# Nanobody variants against a LytTR family transcriptional regulator

The nanobody covered a surface made of strands, neighboring loops and the C-terminal helix of a LytTR family transcriptional regulator from Bacteroidota. The patch was largely nonpolar, with polar and charged residues around it.

Target sequence, possibly a single domain of the protein: MIHISRSLPLPRPELVIRLESDASYTNIYYKNQPRPVLMSRTLLHFQRGLPSFWRVSKSALVNPAYVVGIVREDKKYYVRMTDDTLVLIARRRQEETLAALKAISQSD

Starting nanobody (VHH): QVQLVESGGGLVQPGRSLRLSCAASGYDFIFWLMAWYRQAPGKQRELVASITKLGVTDYADSVKGRFTISRDNGKNTVYLQMNSLKPEDTAVYYCNVGRGEYWGQGTQVTVSS

A model of the two together, with the target as the first chain:
Amino acid sequence: MIHISRSLPLPRPELVIRLESDASYTNIYYKNQPRPVLMSRTLLHFQRGLPSFWRVSKSALVNPAYVVGIVREDKKYYVRMTDDTLVLIARRRQEETLAALKAISQSD
Amino acid sequence: QVQLVESGGGLVQPGRSLRLSCAASGYDFIFWLMAWYRQAPGKQRELVASITKLGVTDYADSVKGRFTISRDNGKNTVYLQMNSLKPEDTAVYYCNVGRGEYWGQGTQVTVSS
């Protein structure tokens, strides 16, 4: 690692709505930006640097601070984000994602 | 069944303040967003401000710096503090949860000399 940058190319988490894998790249969706920023890092790289974010599927990492709610449709569960995107929750991640939502909802 | 009860509207002079409240009931906590919308006569309903369960806010450009949205998660209540009111803020104000289809009756805000 060269000293030129003290930080990994991690986004400021408070500005990020969600991340979506695109092959070996990642699209980062920012608050109030119409287009994502493409980064030459895997989704796993960002997950490791963004511990408060929820990995809801192989292809998606969401910021719970920008969740509108959970939508159930045709026996599938989605996280609705503030940019109106419905992000599918993979079946094997449904239990943990819903538990995380419930824990935050009850911590008031 | 979701019930939304808005309150706090009134007639005020330009430059004055009002605080709106909205109590939500009959609602499961799987929807986190609470929001204020407004509709002036002859205009479409527009988003004024929104706030997520974890406190992330968003504002229409026309109200930034003047309006503040807040929430009390223990009471399922959202507030809108409206400072420096202008005649163009005149509208019926509605609260909404989860960007759902349920709307209350709204509360009238009139800003006039």

Every structure and binding outcome here was computed, and none was measured. Numbering runs sequentially along each chain rather than by an antibody scheme, and residues belong to the nanobody unless marked as the target's. Each variant was made from the running best and compared with it.

## Phe29Gly

Logged Phe29Gly. Predicted affinity for the target: improved. Phe29, in CDR1, had only grazed target Ser105, and glycine made no steady contact. The pose shifted, with Trp32 gaining contact with target Gly69 and Arg99 losing its hydrogen bond to the backbone of target Thr82. Removing a bulky, little-used ring may have let the loop settle more closely. This variant became the running best.

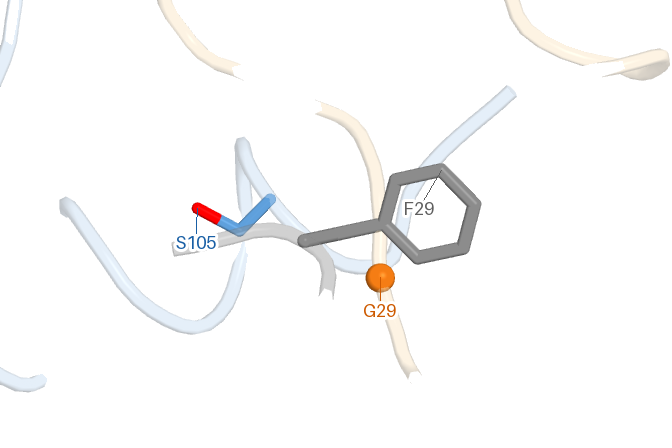
Phe29Gly beside target Ser105, with the old binder laid onto the new pose, the old side chain in gray, the new one in orange and the target in blue. These views use one predicted model apiece and draw its polar contacts as dashes; the text goes by what most predictions agree on, which may be fewer bonds.

## Trp32Gly + Lys53Phe

When Trp32Gly + Lys53Phe was modeled, the complex was greatly destabilized. Trp32 in CDR1 had rested against target Val67, Val68, Gly69, Leu101 and Ile104, and Lys53 in CDR2 against target Ile104 and Ser105. No reliable pose emerged. Stripping the indole from a nonpolar patch was a likely cause, though this pair did not separate the two mutations.

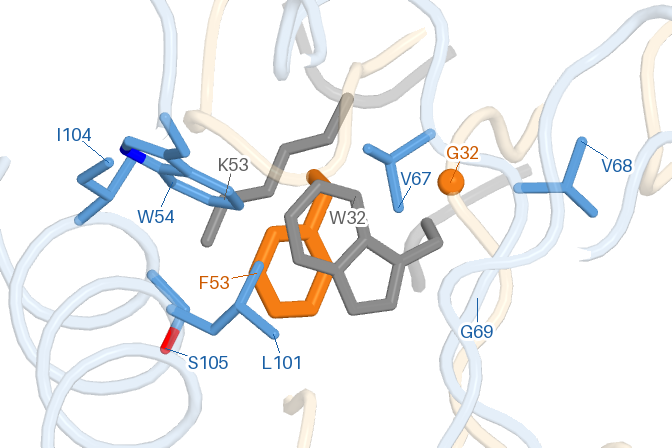
Trp32Gly + Lys53Phe near target Val67, Val68, Gly69, Leu101, Ile104 and Ser105.

## Val56Thr

The effect of Val56Thr on predicted binding was strongly detrimental. Val56, in CDR2, had lain against target Ala65 and Tyr66, and the variant could not be placed with confidence. Threonine has nearly the shape of valine but swaps a methyl for a hydroxyl, which suggested that this spot tolerated polarity poorly.

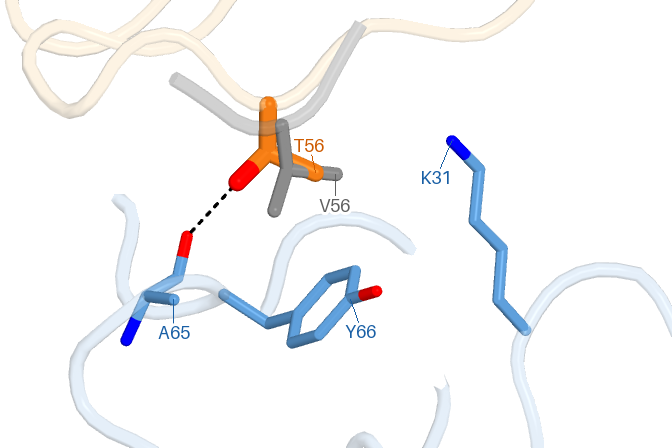
Val56Thr with target Lys31, Ala65 and Tyr66.

## Leu33Phe

Against the running best, Leu33Phe was predicted to bind worse. Both side chains at this CDR1 position touched target Val68. Arg99 also ceased to sit near the like charge of target Arg80, which would ordinarily help, so the contacts did not explain the decline. Leucine stayed.

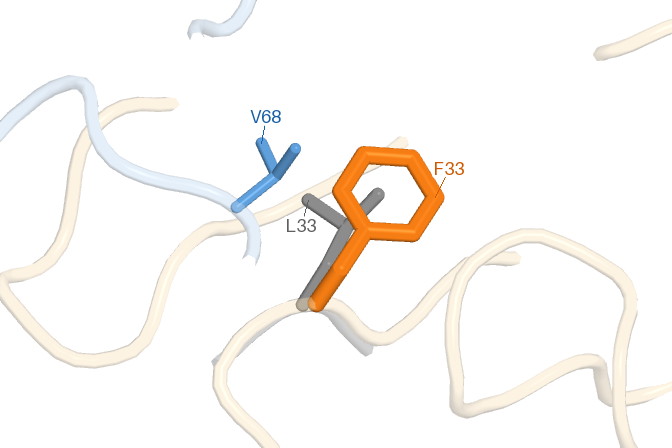
Leu33Phe beside target Val68.

## Arg99Leu

Logged Arg99Leu. Predicted affinity for the target: much worsened. Arg99, in CDR3, had leaned on target Val68 and Arg80 despite sharing the latter's positive charge. Leucine removed that charge, yet left no dependable pose. A shorter, purely aliphatic side chain may have been a poor match for this partly polar edge.

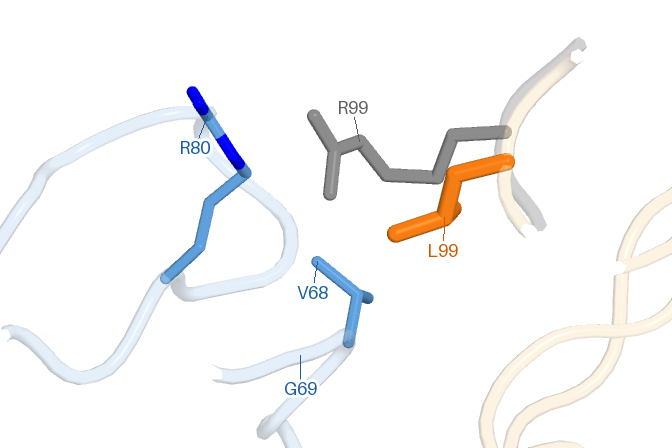
Arg99Leu laid onto the earlier design's pose, with target Val68, Gly69 and Arg80.

## Ile30Gln + Trp32Asp

When Ile30Gln + Trp32Asp was modeled, the complex was severely destabilized. In CDR1, Ile30 had contacted target Ser105, while Trp32 had spanned the target's strand and helix. The variant found no convincing placement. A small, charged aspartate was probably ill suited to the nonpolar surface under the indole, although the glutamine may have contributed too.

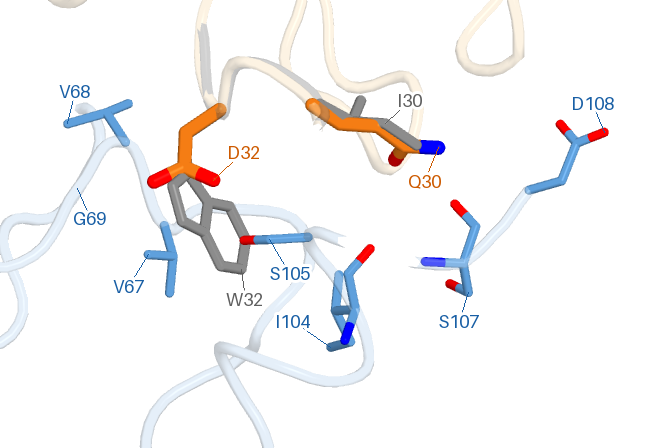
Ile30Gln + Trp32Asp laid onto the earlier design's pose, near target Val67, Val68, Gly69, Ile104 and Ser105.

## Leu33His + Arg99Tyr

The effect of Leu33His + Arg99Tyr on predicted binding was favorable. His33 kept the contact with target Val68. Tyr99 lay against target Val68 and Arg80, as arginine had, but without the charge repulsion, and it hydrogen-bonded to target Asp84. A neutral ring with a polar tip seemed to suit this mixed surface, though neither mutation could be credited alone. Both were carried forward.

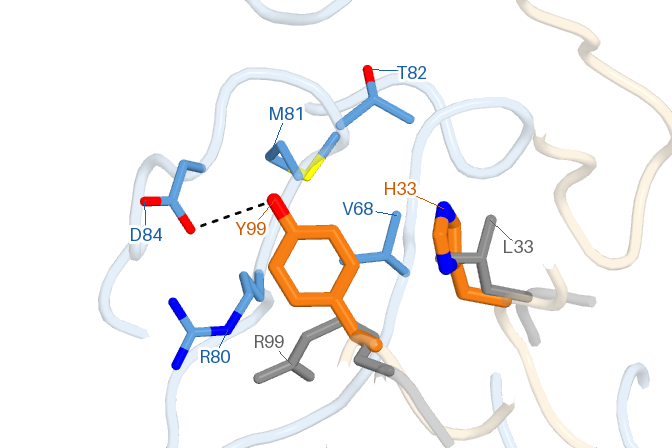
Leu33His + Arg99Tyr with target Val68, Arg80, Met81, Thr82 and Asp84.

## Trp32Gly

Compared with the running best, Trp32Gly was computed to be far worse. Trp32 had covered target Val67, Val68, Gly69, Leu101 and Ile104 and hydrogen-bonded to target Ser105. Without its side chain, the pose became uncertain. This single mutation showed that losing the indole was enough to undo the modeled interface.

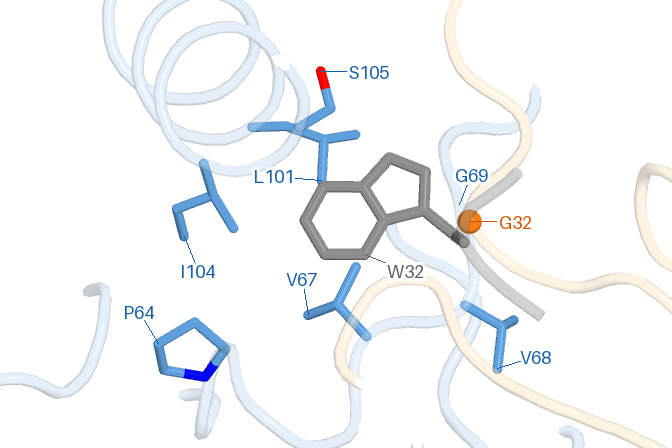
Trp32Gly among target Pro64, Val67, Val68, Gly69, Leu101, Ile104 and Ser105.

## Leu54Met + Asp58Glu

Logged Leu54Met + Asp58Glu. Predicted affinity for the target: sharply worsened. In CDR2, Leu54 had nestled against target Pro64, Ala65 and Ile104, while Asp58 had only brushed target Lys31 and Asn32. Both mutations preserved chemical character but lengthened the side chain, and no trustworthy pose remained. Shape appeared to matter at one or both positions.

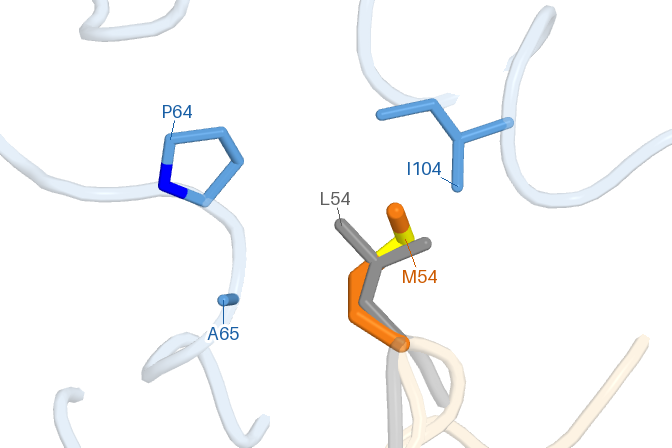
Leu54Met laid onto the earlier design's pose, with target Pro64, Ala65 and Ile104.

## Val56Met

When Val56Met was modeled, the complex was greatly destabilized. The fit of valine against target Ala65 and Tyr66 gave way to an unresolved pose. Methionine is nonpolar but longer and more flexible. Together with the threonine result, this suggested a need for both compactness and hydrophobicity.

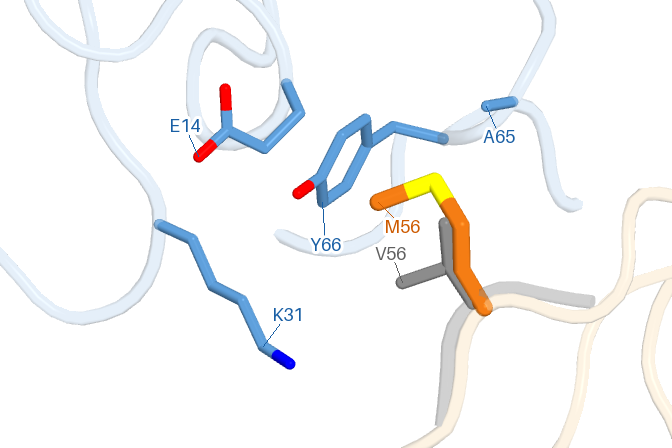
Val56Met laid onto the earlier design's pose, with target Glu14, Lys31, Ala65 and Tyr66.

## His33Lys + Thr57Lys

The effect of His33Lys + Thr57Lys on predicted binding was highly detrimental. His33 had touched target Val68, and the backbone of Thr57 in CDR2 had hydrogen-bonded to target Lys31. The variant could not be positioned reliably. New positive charge beside the target's valine, near its lysine, or in both places may have been responsible.

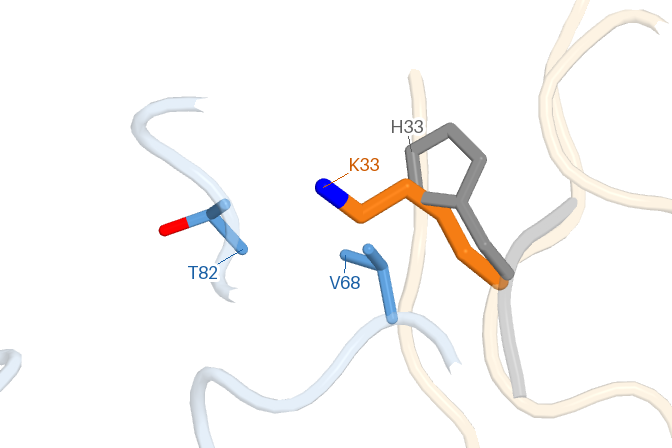
His33Lys laid onto the earlier design's pose, with target Val68 and Thr82.

## Asp58Asn

Relative to the running best, Asp58Asn was predicted to be far worse. Asp58 had made only glancing contact with target Lys31 and Asn32, yet its neutral counterpart yielded no credible pose. The negative charge may have attracted the target's lysine or supported the shape of CDR2, but such light contacts did not account for so large a loss.

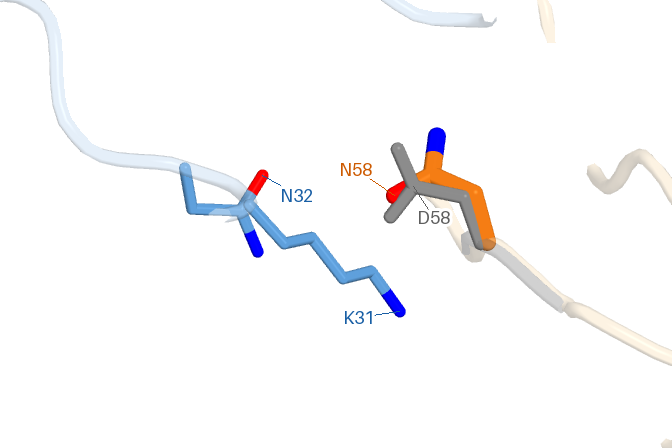
Asp58Asn laid onto the earlier design's pose, with target Lys31 and Asn32.

## Thr57Asp

Logged Thr57Asp. Predicted affinity for the target: roughly maintained. Aspartate kept the hydrogen bond to target Lys31. That bond came from the nanobody's backbone, which probably explained why this swap mattered little. The running best retained threonine.

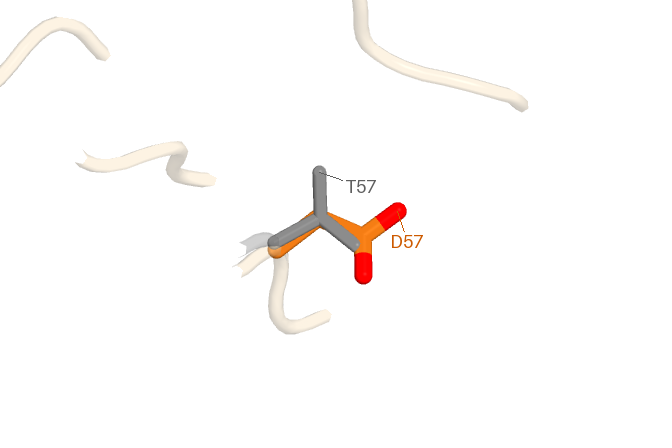
Thr57Asp, with no target residue close enough to be drawn.

## Ile30Leu

When Ile30Leu was modeled, the complex was greatly stabilized. Ile30 had skimmed target Ser105, and leucine made no lasting contact. Elsewhere, Asp28 gained a hydrogen bond to target Gln106, and Trp32 settled against target Ser105. Lys53 gained a hydrogen bond to the backbone of target Ser107 and lost one to that of target Ile104. The benefit seemed indirect, perhaps because the altered branching adjusted CDR1 against the end of the target's helix. This variant became the running best.

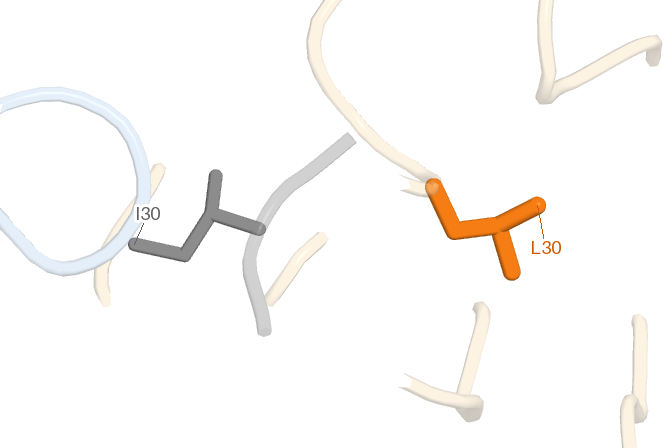
Ile30Leu, with the old binder laid onto the new pose and no target residue near enough to be drawn.

## Asp28Val + Tyr99Ile

The effect of Asp28Val + Tyr99Ile on predicted binding was strongly detrimental. In CDR1, Val28 lost the hydrogen bond to target Gln106 and made no steady contact in its place. Ile99 still met target Val68 and Arg80 but could not bond to target Asp84. Nonpolar contact apparently did not replace these polar interactions, though each mutation's share was unknown.

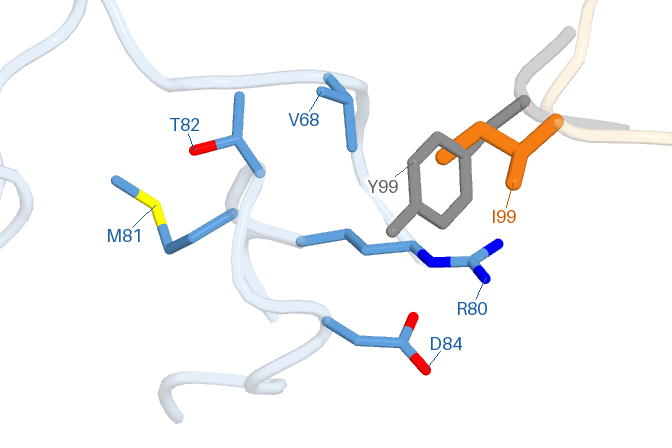
Tyr99Ile with target Val68, Arg80, Met81, Thr82 and Asp84.

## Tyr99Lys

Set against the running best, Tyr99Lys was predicted to bind worse. Lysine kept the contacts with target Val68 and Arg80, reached target Thr82, and replaced the hydrogen bond to target Asp84 with a salt bridge. It also put positive charge back beside target Arg80. Trp32 gained a hydrogen bond to target Ser105, but those from Asp28 to target Gln106 and from Lys53 to the backbone of target Ser107 disappeared. The repulsion and lost bonds probably outweighed the gains.

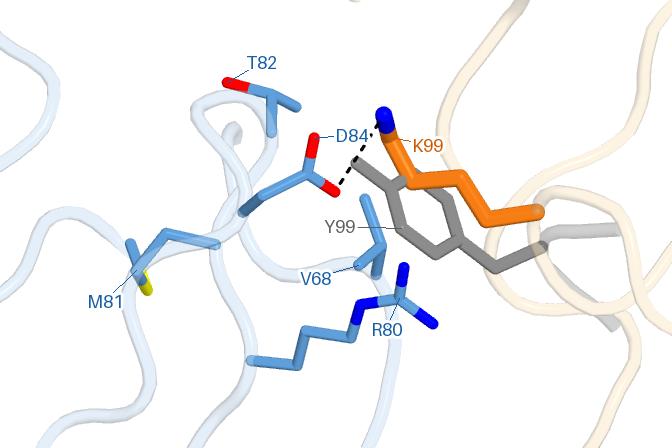
Tyr99Lys with target Val68, Arg80, Met81, Thr82 and Asp84.

## Val56Gln

Logged Val56Gln. Predicted affinity for the target: much worsened. Without valine against target Ala65 and Tyr66, the pose was again indeterminate. Glutamine is both longer and more polar, combining the drawbacks inferred for methionine and threonine.

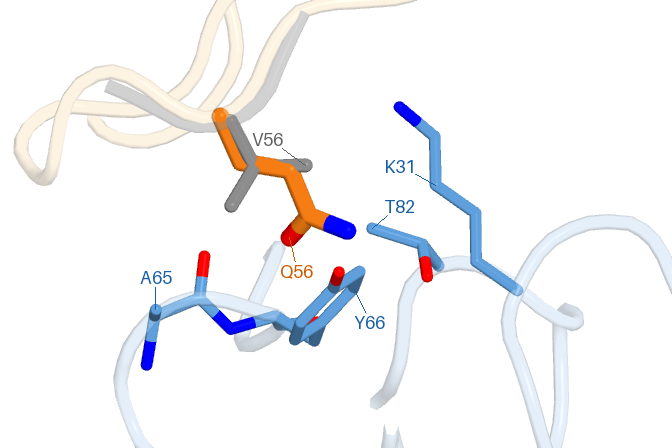
Val56Gln laid onto the earlier design's pose, with target Lys31, Ala65, Tyr66 and Thr82.

## Leu54Trp

When Leu54Trp was modeled, the complex was severely destabilized. Leucine had fitted between the target's loop, at Pro64 and Ala65, and its helix, at Ile104. Tryptophan gave no well-defined pose, probably because its rigid rings were too large for that space. Leucine stayed.

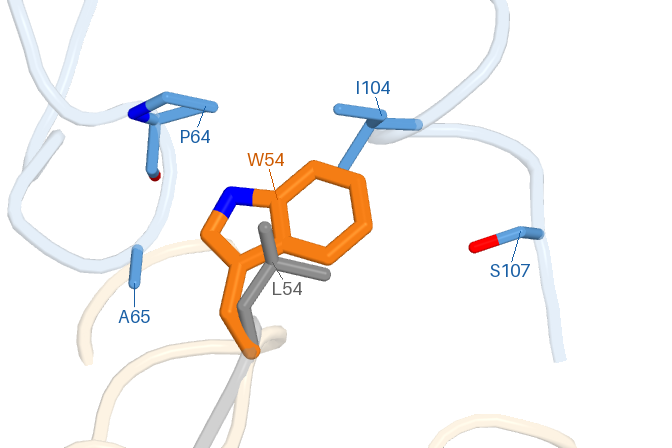
Leu54Trp laid onto the earlier design's pose, with target Pro64, Ala65, Ile104 and Ser107.

## Phe29Gly + Ile30Leu + Leu33His + Arg99Tyr

The best design overall carried these four mutations and was predicted to bind far better than the starting nanobody, with a confidently modeled interface.

Final sequence: QVQLVESGGGLVQPGRSLRLSCAASGYDGLFWHMAWYRQAPGKQRELVASITKLGVTDYADSVKGRFTISRDNGKNTVYLQMNSLKPEDTAVYYCNVGYGEYWGQGTQVTVSS

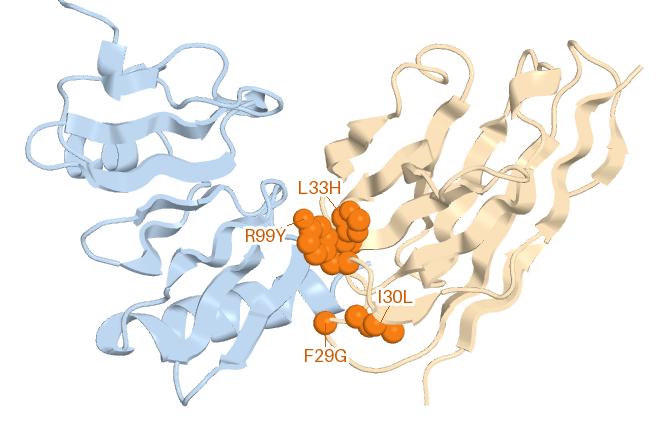
The whole final complex, with the target in pale blue, the nanobody in pale orange and the side chains that differ from the start as orange spheres.

## What this target wants from a binder

The predictions favored a closely fitted nonpolar center. Trp32 supplied a large aromatic face across the target's strand and helix, Leu54 a medium aliphatic chain against target Pro64, Ala65 and Ile104, and Val56 a compact one against target Ala65 and Tyr66. Every variant that altered one of these fared far worse.

Around that center, they favored polar partners: Asp28 for target Gln106, Thr52 and Lys53 for the target's backbone, and a neutral aromatic hydrogen-bond donor, Tyr99, beside target Arg80 and Asp84. Histidine at 33 served against target Val68 in the company of Tyr99. Position 57 bonded through its backbone and accepted threonine or aspartate, whereas 58 favored aspartate despite its light contact. Gly29 and Leu30 helped without steady contact of their own, probably by shaping CDR1.

The predictions argued against removing the ring at 32, adding bulk at 54, adding length or polarity at 56, neutralizing 58, placing phenylalanine at 33, and using a positive or purely aliphatic side chain at 99.